Interviewer: The target is UPF0235 protein AKJ40_00165, from candidate division MSBL1.

Its sequence is: MLKQEDNGVVVNLKVIPNSQKFEIKDVNPWRKKLRISVSSSPEDGKANQELLDGLETVLGSKVDIVSGVKSREKQIVVRDVPIDEVIEKLGLRDFISDF

The starting nanobody, numbered sequentially along the chain, is: EVQLLESGGGLVQAGDSLRLSCAASGRTSRIRQMGWFRQAPGKEREFVAAIYTGSGKTYYADSVKGRFTISRDNAKNTVYLQMNSLKPEDTAIYYCAASRGLVIDPELLAQSDPYWGQGTQVTVSS

Modelled complex:
Amino acid sequence: MLKQEDNGVVVNLKVIPNSQKFEIKDVNPWRKKLRISVSSSPEDGKANQELLDGLETVLGSKVDIVSGVKSREKQIVVRDVPIDEVIEKLGLRDFISDF
Amino acid sequence: EVQLLESGGGLVQAGDSLRLSCAASGRTSRIRQMGWFRQAPGKEREFVAAIYTGSGKTYYADSVKGRFTISRDNAKNTVYLQMNSLKPEDTAIYYCAASRGLVIDPELLAQSDPYWGQGTQVTVSS
Repeated sequence: MLKQEDNGVVVNLKVIPNSQKFEIKDVNPWRKKLRISVSSSPEDGKANQELLDGLETVLGSKVDIVSGVKSREKQIVVRDVPIDEVIEKLGLRDFISDF
Repeated sequence: EVQLLESGGGLVQAGDSLRLSCAASGRTSRIRQMGWFRQAPGKEREFVAAIYTGSGKTYYADSVKGRFTISRDNAKNTVYLQMNSLKPEDTAIYYCAASRGLVIDPELLAQSDPYWGQGTQVTVSS
């Protein structure tokens, strides 16, 4: 689930805290959210910071949370990267075409 | 379901080169990361190299940096490991791995429930 907006590419996420590692999970055809595990606990903003750092590493651009700061279900925005490049870097092209 | 088939192993002399191949078949469109691991007798499996299928970014274990090169043929879903300046300590069974997940630390690819090949033996004699 990605959408181009005025302020960047919005991505719908489900975050899985307290995991062994940062990982962008496989997309299930029955789900509309990208699942991302993080190693940090959900408290004190540490999981959010790990999420943003990992996404910025993968995408090479700034990422901000735009909704769901205290929720496992979040929206983030990717700044200054076209939607086709976000899809490619997240490995989502074939998954999205199936939806 | 993805099947991985390694080839290219064999017996060589120290200083020689080998090129391993890993051909992926089946539902390969969901593979986001591929890599090579190796296991010598009596040792734990260790990471060798990995490549992101989307961006093409590569990663190497310190023990192989500068000697091994991982690459991918996008058209054939085939990953290669070019192994130069081989040493006896490179002797191992080399396994191809493919994951539907994408990890930042590619050494952790093995914990992402990957598909594994059957392995190909590389033996380097002195």

Designer: All structures and outcomes here are computed predictions rather than measurements.

Interviewer: What happens with p.Arg32Gln and p.Gln111Trp in the nanobody?

Designer: The variant comes out far behind the starting design in the prediction. Arg32, in CDR1, hydrogen-bonds to the backbone of target Lys25 and Leu90 and rests against Gly91. Gln111, in CDR3, makes a backbone hydrogen bond to target Lys21. The variant has no reliable placement, so either the lost charge or the bulky tryptophan could be responsible.

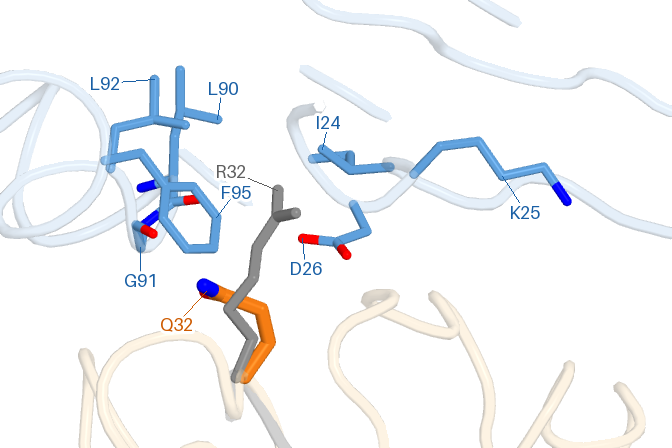
Edit p.Arg32Gln near target Lys25, Leu90 and Gly91, laid onto the earlier pose, with the old side chain gray, the new one orange and target residues blue. In every panel, a dashed line is a polar contact in that particular model; a bond that most other predictions lack is treated as absent in the text.

Interviewer: What about p.Arg32Tyr with p.Gly101His?

Designer: This pair also falls far behind, with no trustworthy pose. Tyrosine lacks the charged, flexible tip that arginine can offer to backbone carbonyls. In CDR3, histidine adds a ring where Gly101 only grazes target Glu23, Ile24 and Asp26. Either change could disturb the fit.

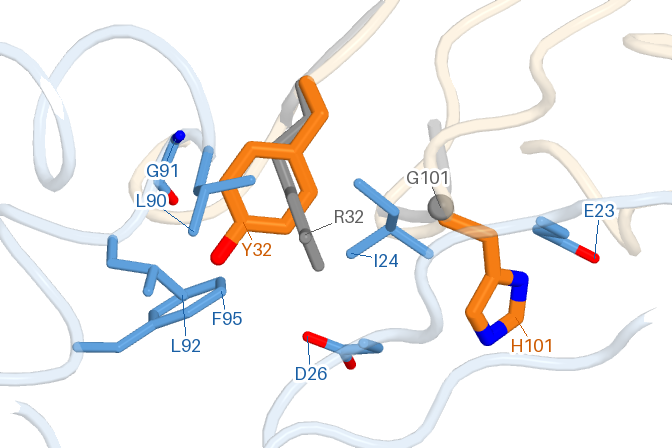
Edits p.Arg32Tyr and p.Gly101His on the earlier pose, near target Glu23, Asp26 and Leu90.

Interviewer: And p.Ile104Tyr alone?

Designer: The prediction puts it far behind. Ile104, in CDR3, lies against target Phe22, in a loop, and Thr57, on a helix. With tyrosine the complex is no longer confidently modelled. I infer that this spot suits a compact hydrophobic side chain better than a long ring with a polar tip.

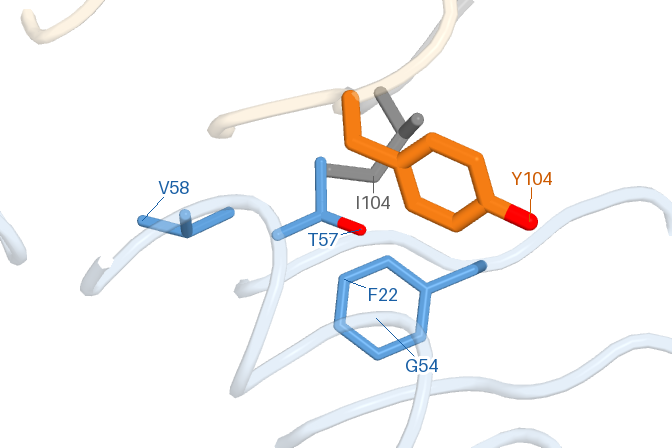
Edit p.Ile104Tyr beside target Phe22, Gly54, Thr57 and Val58.

Interviewer: How do p.Leu102Pro and p.Ile104Val fare?

Designer: They come out far behind, without a dependable pose. Leu102, in CDR3, pairs its backbone with that of target Ile24. Proline has no amide hydrogen and restricts the backbone, so it may break that pairing. Valine also shortens the side chain meeting target Phe22 and Thr57, and the effects cannot be separated.

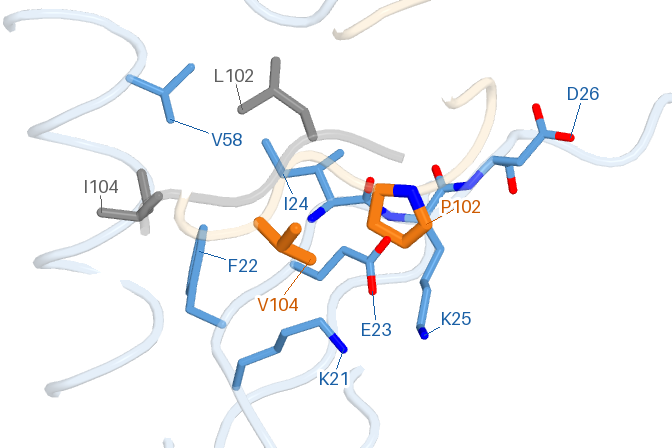
Edits p.Leu102Pro and p.Ile104Val on the earlier pose, near target Phe22, Ile24 and Val58.

Interviewer: What do p.Arg32Glu and p.Ser112Thr do?

Designer: They leave the variant far behind, its placement uncertain. Glutamate puts a negative charge where arginine bonds to the target backbone, which could repel the carbonyl oxygens. Threonine keeps the hydroxyl with which Ser112, in CDR3, can hydrogen-bond to target Glu23, but its extra methyl may also interfere.

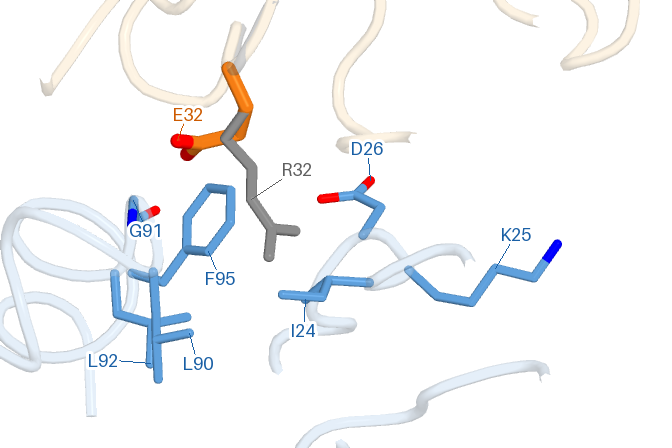
Edit p.Arg32Glu on the earlier pose, near target Lys25, Asp26 and Leu90.

Interviewer: What about p.Leu102Ile?

Designer: It comes out about level, so the working design is still the starting one. Isoleucine keeps the backbone bond to target Ile24 and adds packing against Ile24 and Leu90. Binder Ser29 gains a hydrogen bond and Arg30 a salt bridge, both to target Asp94, while binder Arg100 loses its salt bridge to Asp26. The gains and the loss may offset each other.

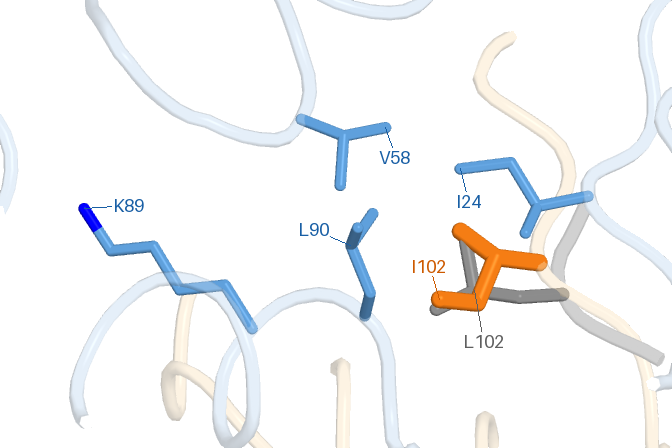
Edit p.Leu102Ile among target Ile24, Val58, Lys89 and Leu90.

Interviewer: And p.Arg100Tyr?

Designer: The prediction is essentially unchanged, and the edit is not kept. Arg100, in CDR3, both touches target Asp26 and forms a salt bridge with it; tyrosine keeps only the packing. Binder Ser29 gains its bond to target Asp94, and binder Gln111 loses its bond to Lys21. The charge at position 100 appears dispensable.

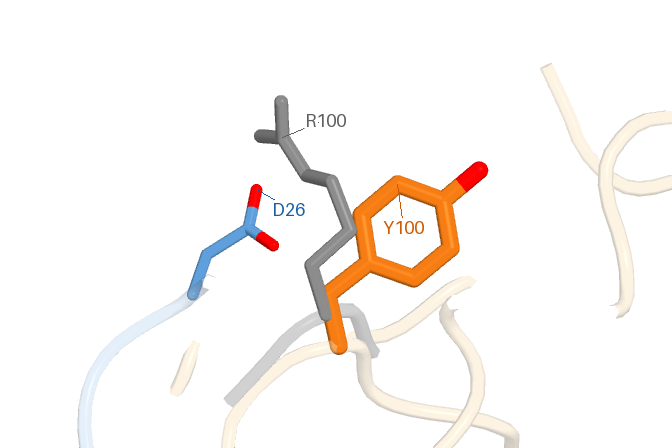
Edit p.Arg100Tyr next to target Asp26.

Interviewer: How does p.Arg32Met with p.Leu102Val compare?

Designer: It lands far behind, and no convincing pose emerges. Methionine is long and flexible, but cannot donate arginine's side-chain hydrogen bonds to the target backbone. Valine could still pair with target Ile24, though it offers less hydrophobic surface. Every replacement of Arg32 so far has come with a second edit, so its importance remains an inference.

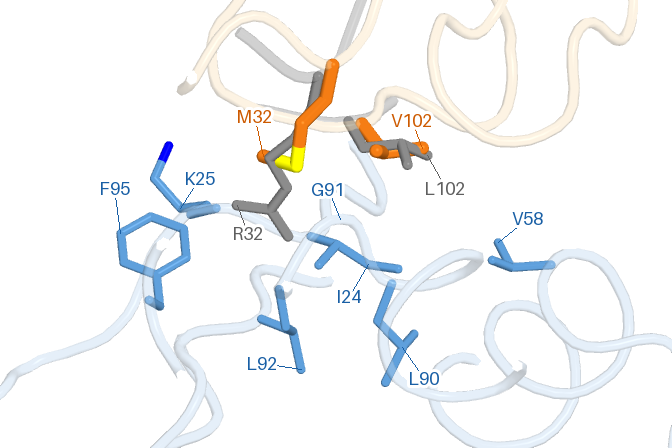
Edits p.Arg32Met and p.Leu102Val near target Ile24, Lys25, Val58 and Leu90.

Interviewer: What happens with p.Gly101Ser?

Designer: This variant comes out ahead in the prediction and becomes the working design. Where glycine makes only glancing contact, serine hydrogen-bonds to target Glu23 and sits against Glu23 and Lys25. Binder Ser29 also bonds to target Asp94, and binder Ile104 now reaches Gly54. A small hydrogen-bond donor seems to make good use of the space beside the target's carboxylate.

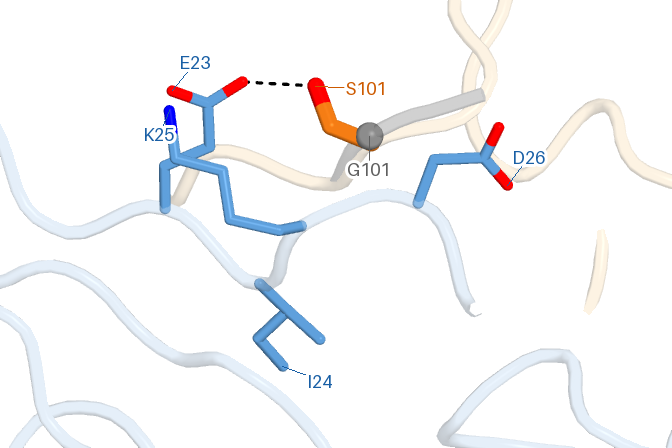
Edit p.Gly101Ser beside target Glu23, Ile24, Lys25 and Asp26.

Interviewer: From there, what about p.Ser101Asn and p.Leu102Ile?

Designer: Together they move ahead, and both enter the working design. Asparagine keeps serine's contacts and adds a hydrogen bond to the backbone of target Asp26. Leu102 in the previous design touches target Ile24 and Val58; isoleucine adds Leu90 and preserves the backbone pairing. Binder Ser112 regains a bond to target Glu23. Isoleucine alone was neutral earlier, which hints at asparagine's contribution, but that was with glycine next door.

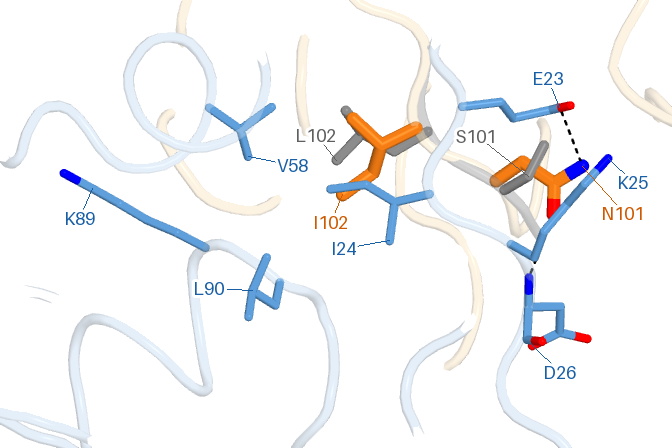
Edits p.Ser101Asn and p.Leu102Ile with target Glu23, Ile24, Asp26, Val58 and Leu90.

Interviewer: What is the result of p.Arg100Gly with p.Leu108Val?

Designer: The pair trails the working design by a wide margin. Glycine gives up the packing and salt bridge with target Asp26, only brushing it and Lys25. Valine at 108, in CDR3, still touches target Lys21, but binder Ser29 loses its bond to Asp94. Since tyrosine was tolerated at 100, lost packing or a looser loop is likelier than lost charge, and valine may share the blame.

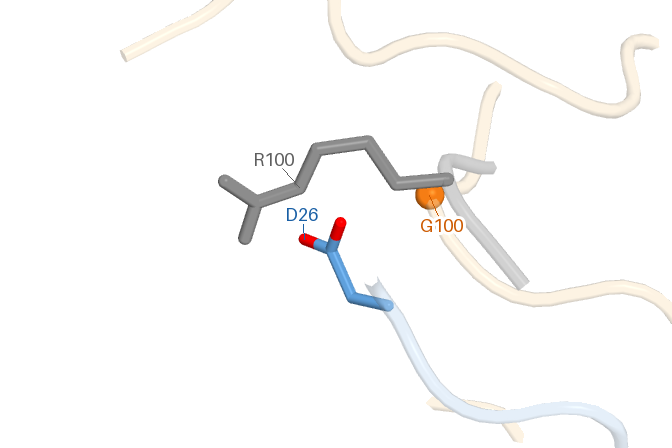
Edit p.Arg100Gly next to target Asp26.

Interviewer: And p.Ile102Thr with p.Ser112Thr?

Designer: That variant comes out far behind and cannot be placed with confidence. Threonine brings a hydroxyl to where Ile102 meets the hydrophobic target residues Ile24, Val58 and Leu90, plausibly a poor match. However, p.Ser112Thr has now appeared in two large setbacks, so disruption near target Glu23 is also possible.

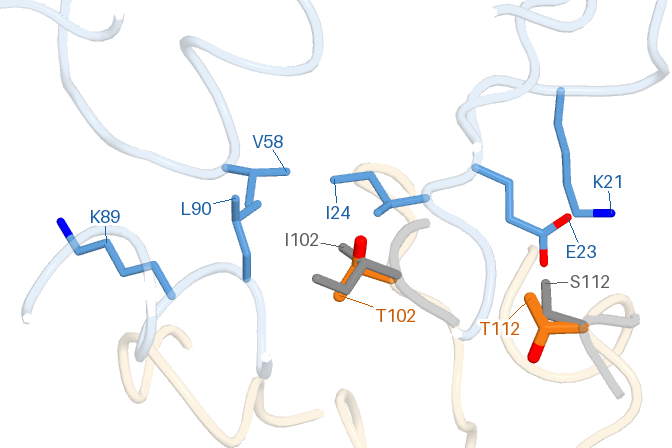
Edits p.Ile102Thr and p.Ser112Thr on the earlier pose, near target Glu23, Ile24, Val58 and Leu90.

Interviewer: What about p.Arg32Lys and p.Arg100Asn?

Designer: They finish roughly even with the working design, which stays as it is. Lysine trades arginine's bonds to the target backbone for a salt bridge with Asp26 and packing against Leu90 and Gly91. Asn100 still touches target Asp26, with a hydrogen bond replacing the salt bridge. Lysine is the only replacement at 32 to hold up and the only positive one, suggesting that charge matters there.

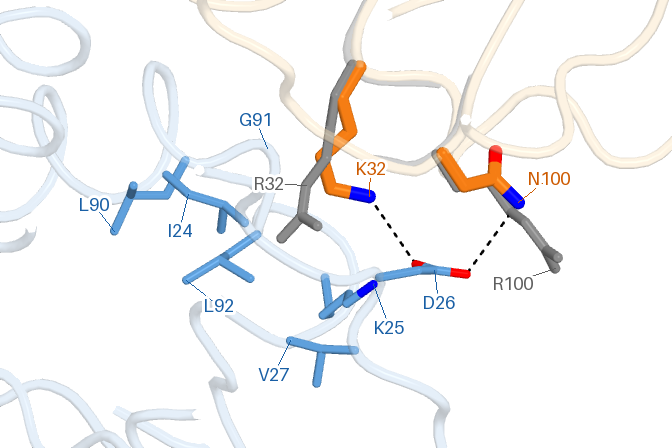
Edits p.Arg32Lys and p.Arg100Asn near target Lys25, Asp26, Leu90 and Gly91.

Interviewer: How do p.Asn101Asp and p.Leu108Val turn out?

Designer: Far behind in the prediction, with no reliable pose. Aspartate resembles asparagine in shape, but cannot donate the same hydrogen bonds and puts a negative charge near target Glu23 and Asp26. Repulsion is a reasonable guess. Still, the shorter valine by target Lys21 was also part of an earlier large loss.

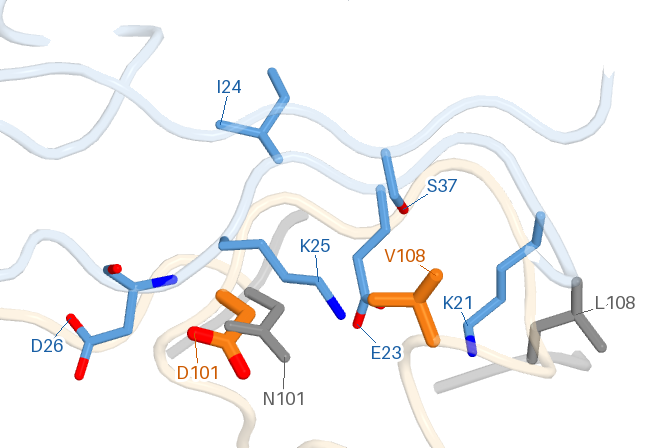
Edits p.Asn101Asp and p.Leu108Val on the earlier pose, near target Lys21, Glu23 and Asp26.

Interviewer: And p.Ile104Arg?

Designer: It drops far behind. Ile104 nestles against target Phe22, Gly54 and Thr57, whereas the arginine variant finds no dependable position. A long, charged side chain probably fits this patch poorly, consistent with the result for tyrosine.

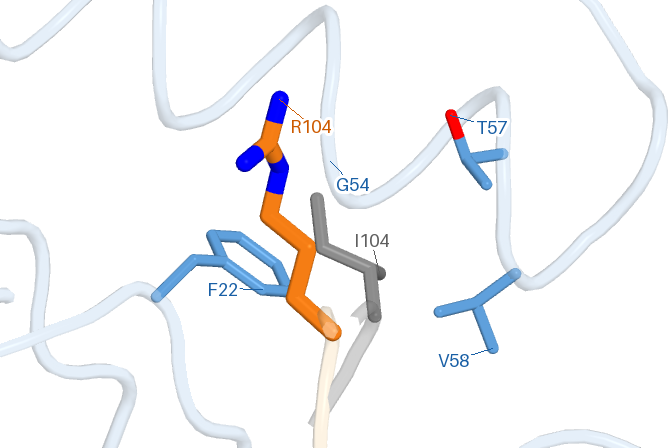
Edit p.Ile104Arg on the earlier pose, beside target Phe22, Gly54 and Thr57.

Interviewer: What do p.Val103Leu and p.Ser112Asn give?

Designer: Another variant that comes out far behind, its pose in doubt. Val103, in CDR3, lies against target Lys21 and Glu23, and Ser112 hydrogen-bonds to that same glutamate. Both replacements are larger, so crowding is possible, but there are no trustworthy new contacts to confirm it.

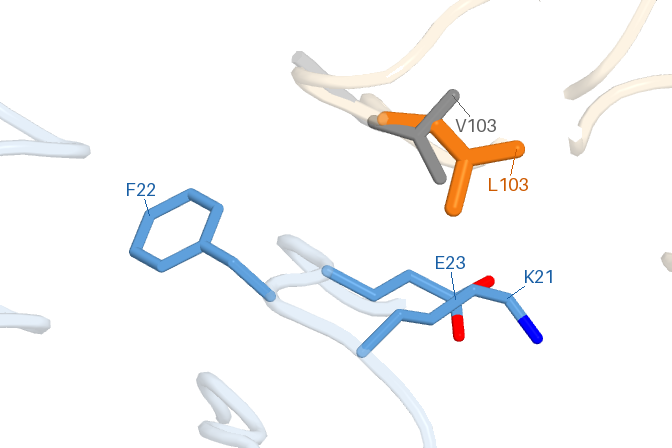
Edit p.Val103Leu beside target Lys21, Phe22 and Glu23.

Interviewer: What about p.Ile102Leu with p.Ile104Leu?

Designer: The pair comes out ahead and is carried into the working design. Leu102 keeps the backbone bond to target Ile24 but loses the packing on Ile24, Val58 and Leu90. Leu104 touches target Phe22, Gly54 and Thr57, just as isoleucine does. Binder Arg30 gains packing on target Asp26, while binder Arg100 loses its salt bridge there and Asn101 loses contact with target Lys25. These contacts do not explain the gain, and neither edit can take sole credit.

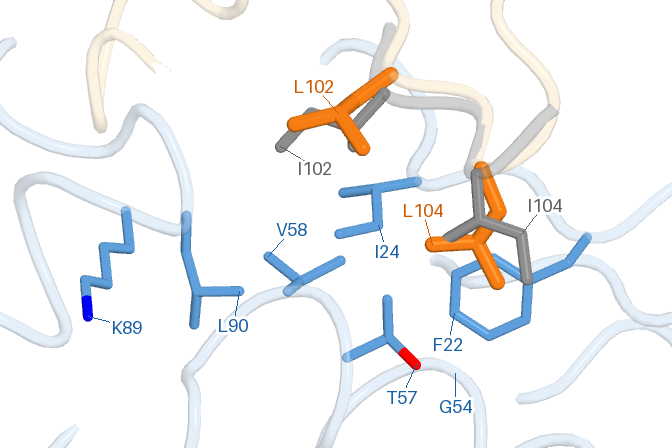
Edits p.Ile102Leu and p.Ile104Leu among target Phe22, Ile24, Gly54, Thr57 and Leu90.

Interviewer: Which design is best overall?

Designer: That last one. It comes out far ahead of the start, with a confidently predicted interface. Position 102 is back to leucine, so the net edits are p.Gly101Asn and p.Ile104Leu.

Its sequence is: EVQLLESGGGLVQAGDSLRLSCAASGRTSRIRQMGWFRQAPGKEREFVAAIYTGSGKTYYADSVKGRFTISRDNAKNTVYLQMNSLKPEDTAIYYCAASRNLVLDPELLAQSDPYWGQGTQVTVSS

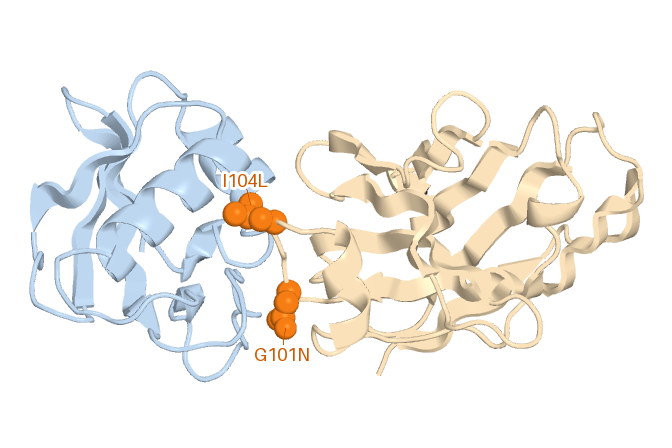
The whole final complex, with the target pale blue, the binder pale orange and the side chains changed by p.Gly101Asn and p.Ile104Leu as orange spheres.

Interviewer: What does this target want from a binder?

Designer: The predictions favor a CDR3 that follows the target loop from Lys21 to Asp26. Binder position 101 does best with a neutral hydrogen-bond donor, such as serine or asparagine, facing target Glu23. Position 102 suits leucine or isoleucine, with its backbone free to pair with target Ile24. Position 104 suits the same two side chains, set against target Phe22, Gly54 and Thr57. Position 100 appears to need a side chain touching target Asp26, though not a charged one.

In CDR1, the predictions favor a positive residue at 32, near target Lys25 and Leu90. Binder Ser29 adds a bond to target Asp94, and Arg30 engages Asp26, Val27 and Phe95. Binder Val103, Leu108, Gln111 and Ser112 cover target Lys21 and Glu23 and are safest left alone, although they were only changed in pairs.

The clearest things to avoid are tyrosine and arginine at 104. Less certainly, because other edits accompanied them, the predictions disfavor losing the positive charge at 32, glycine at 100, aspartate or histidine at 101, and proline, valine or threonine at 102.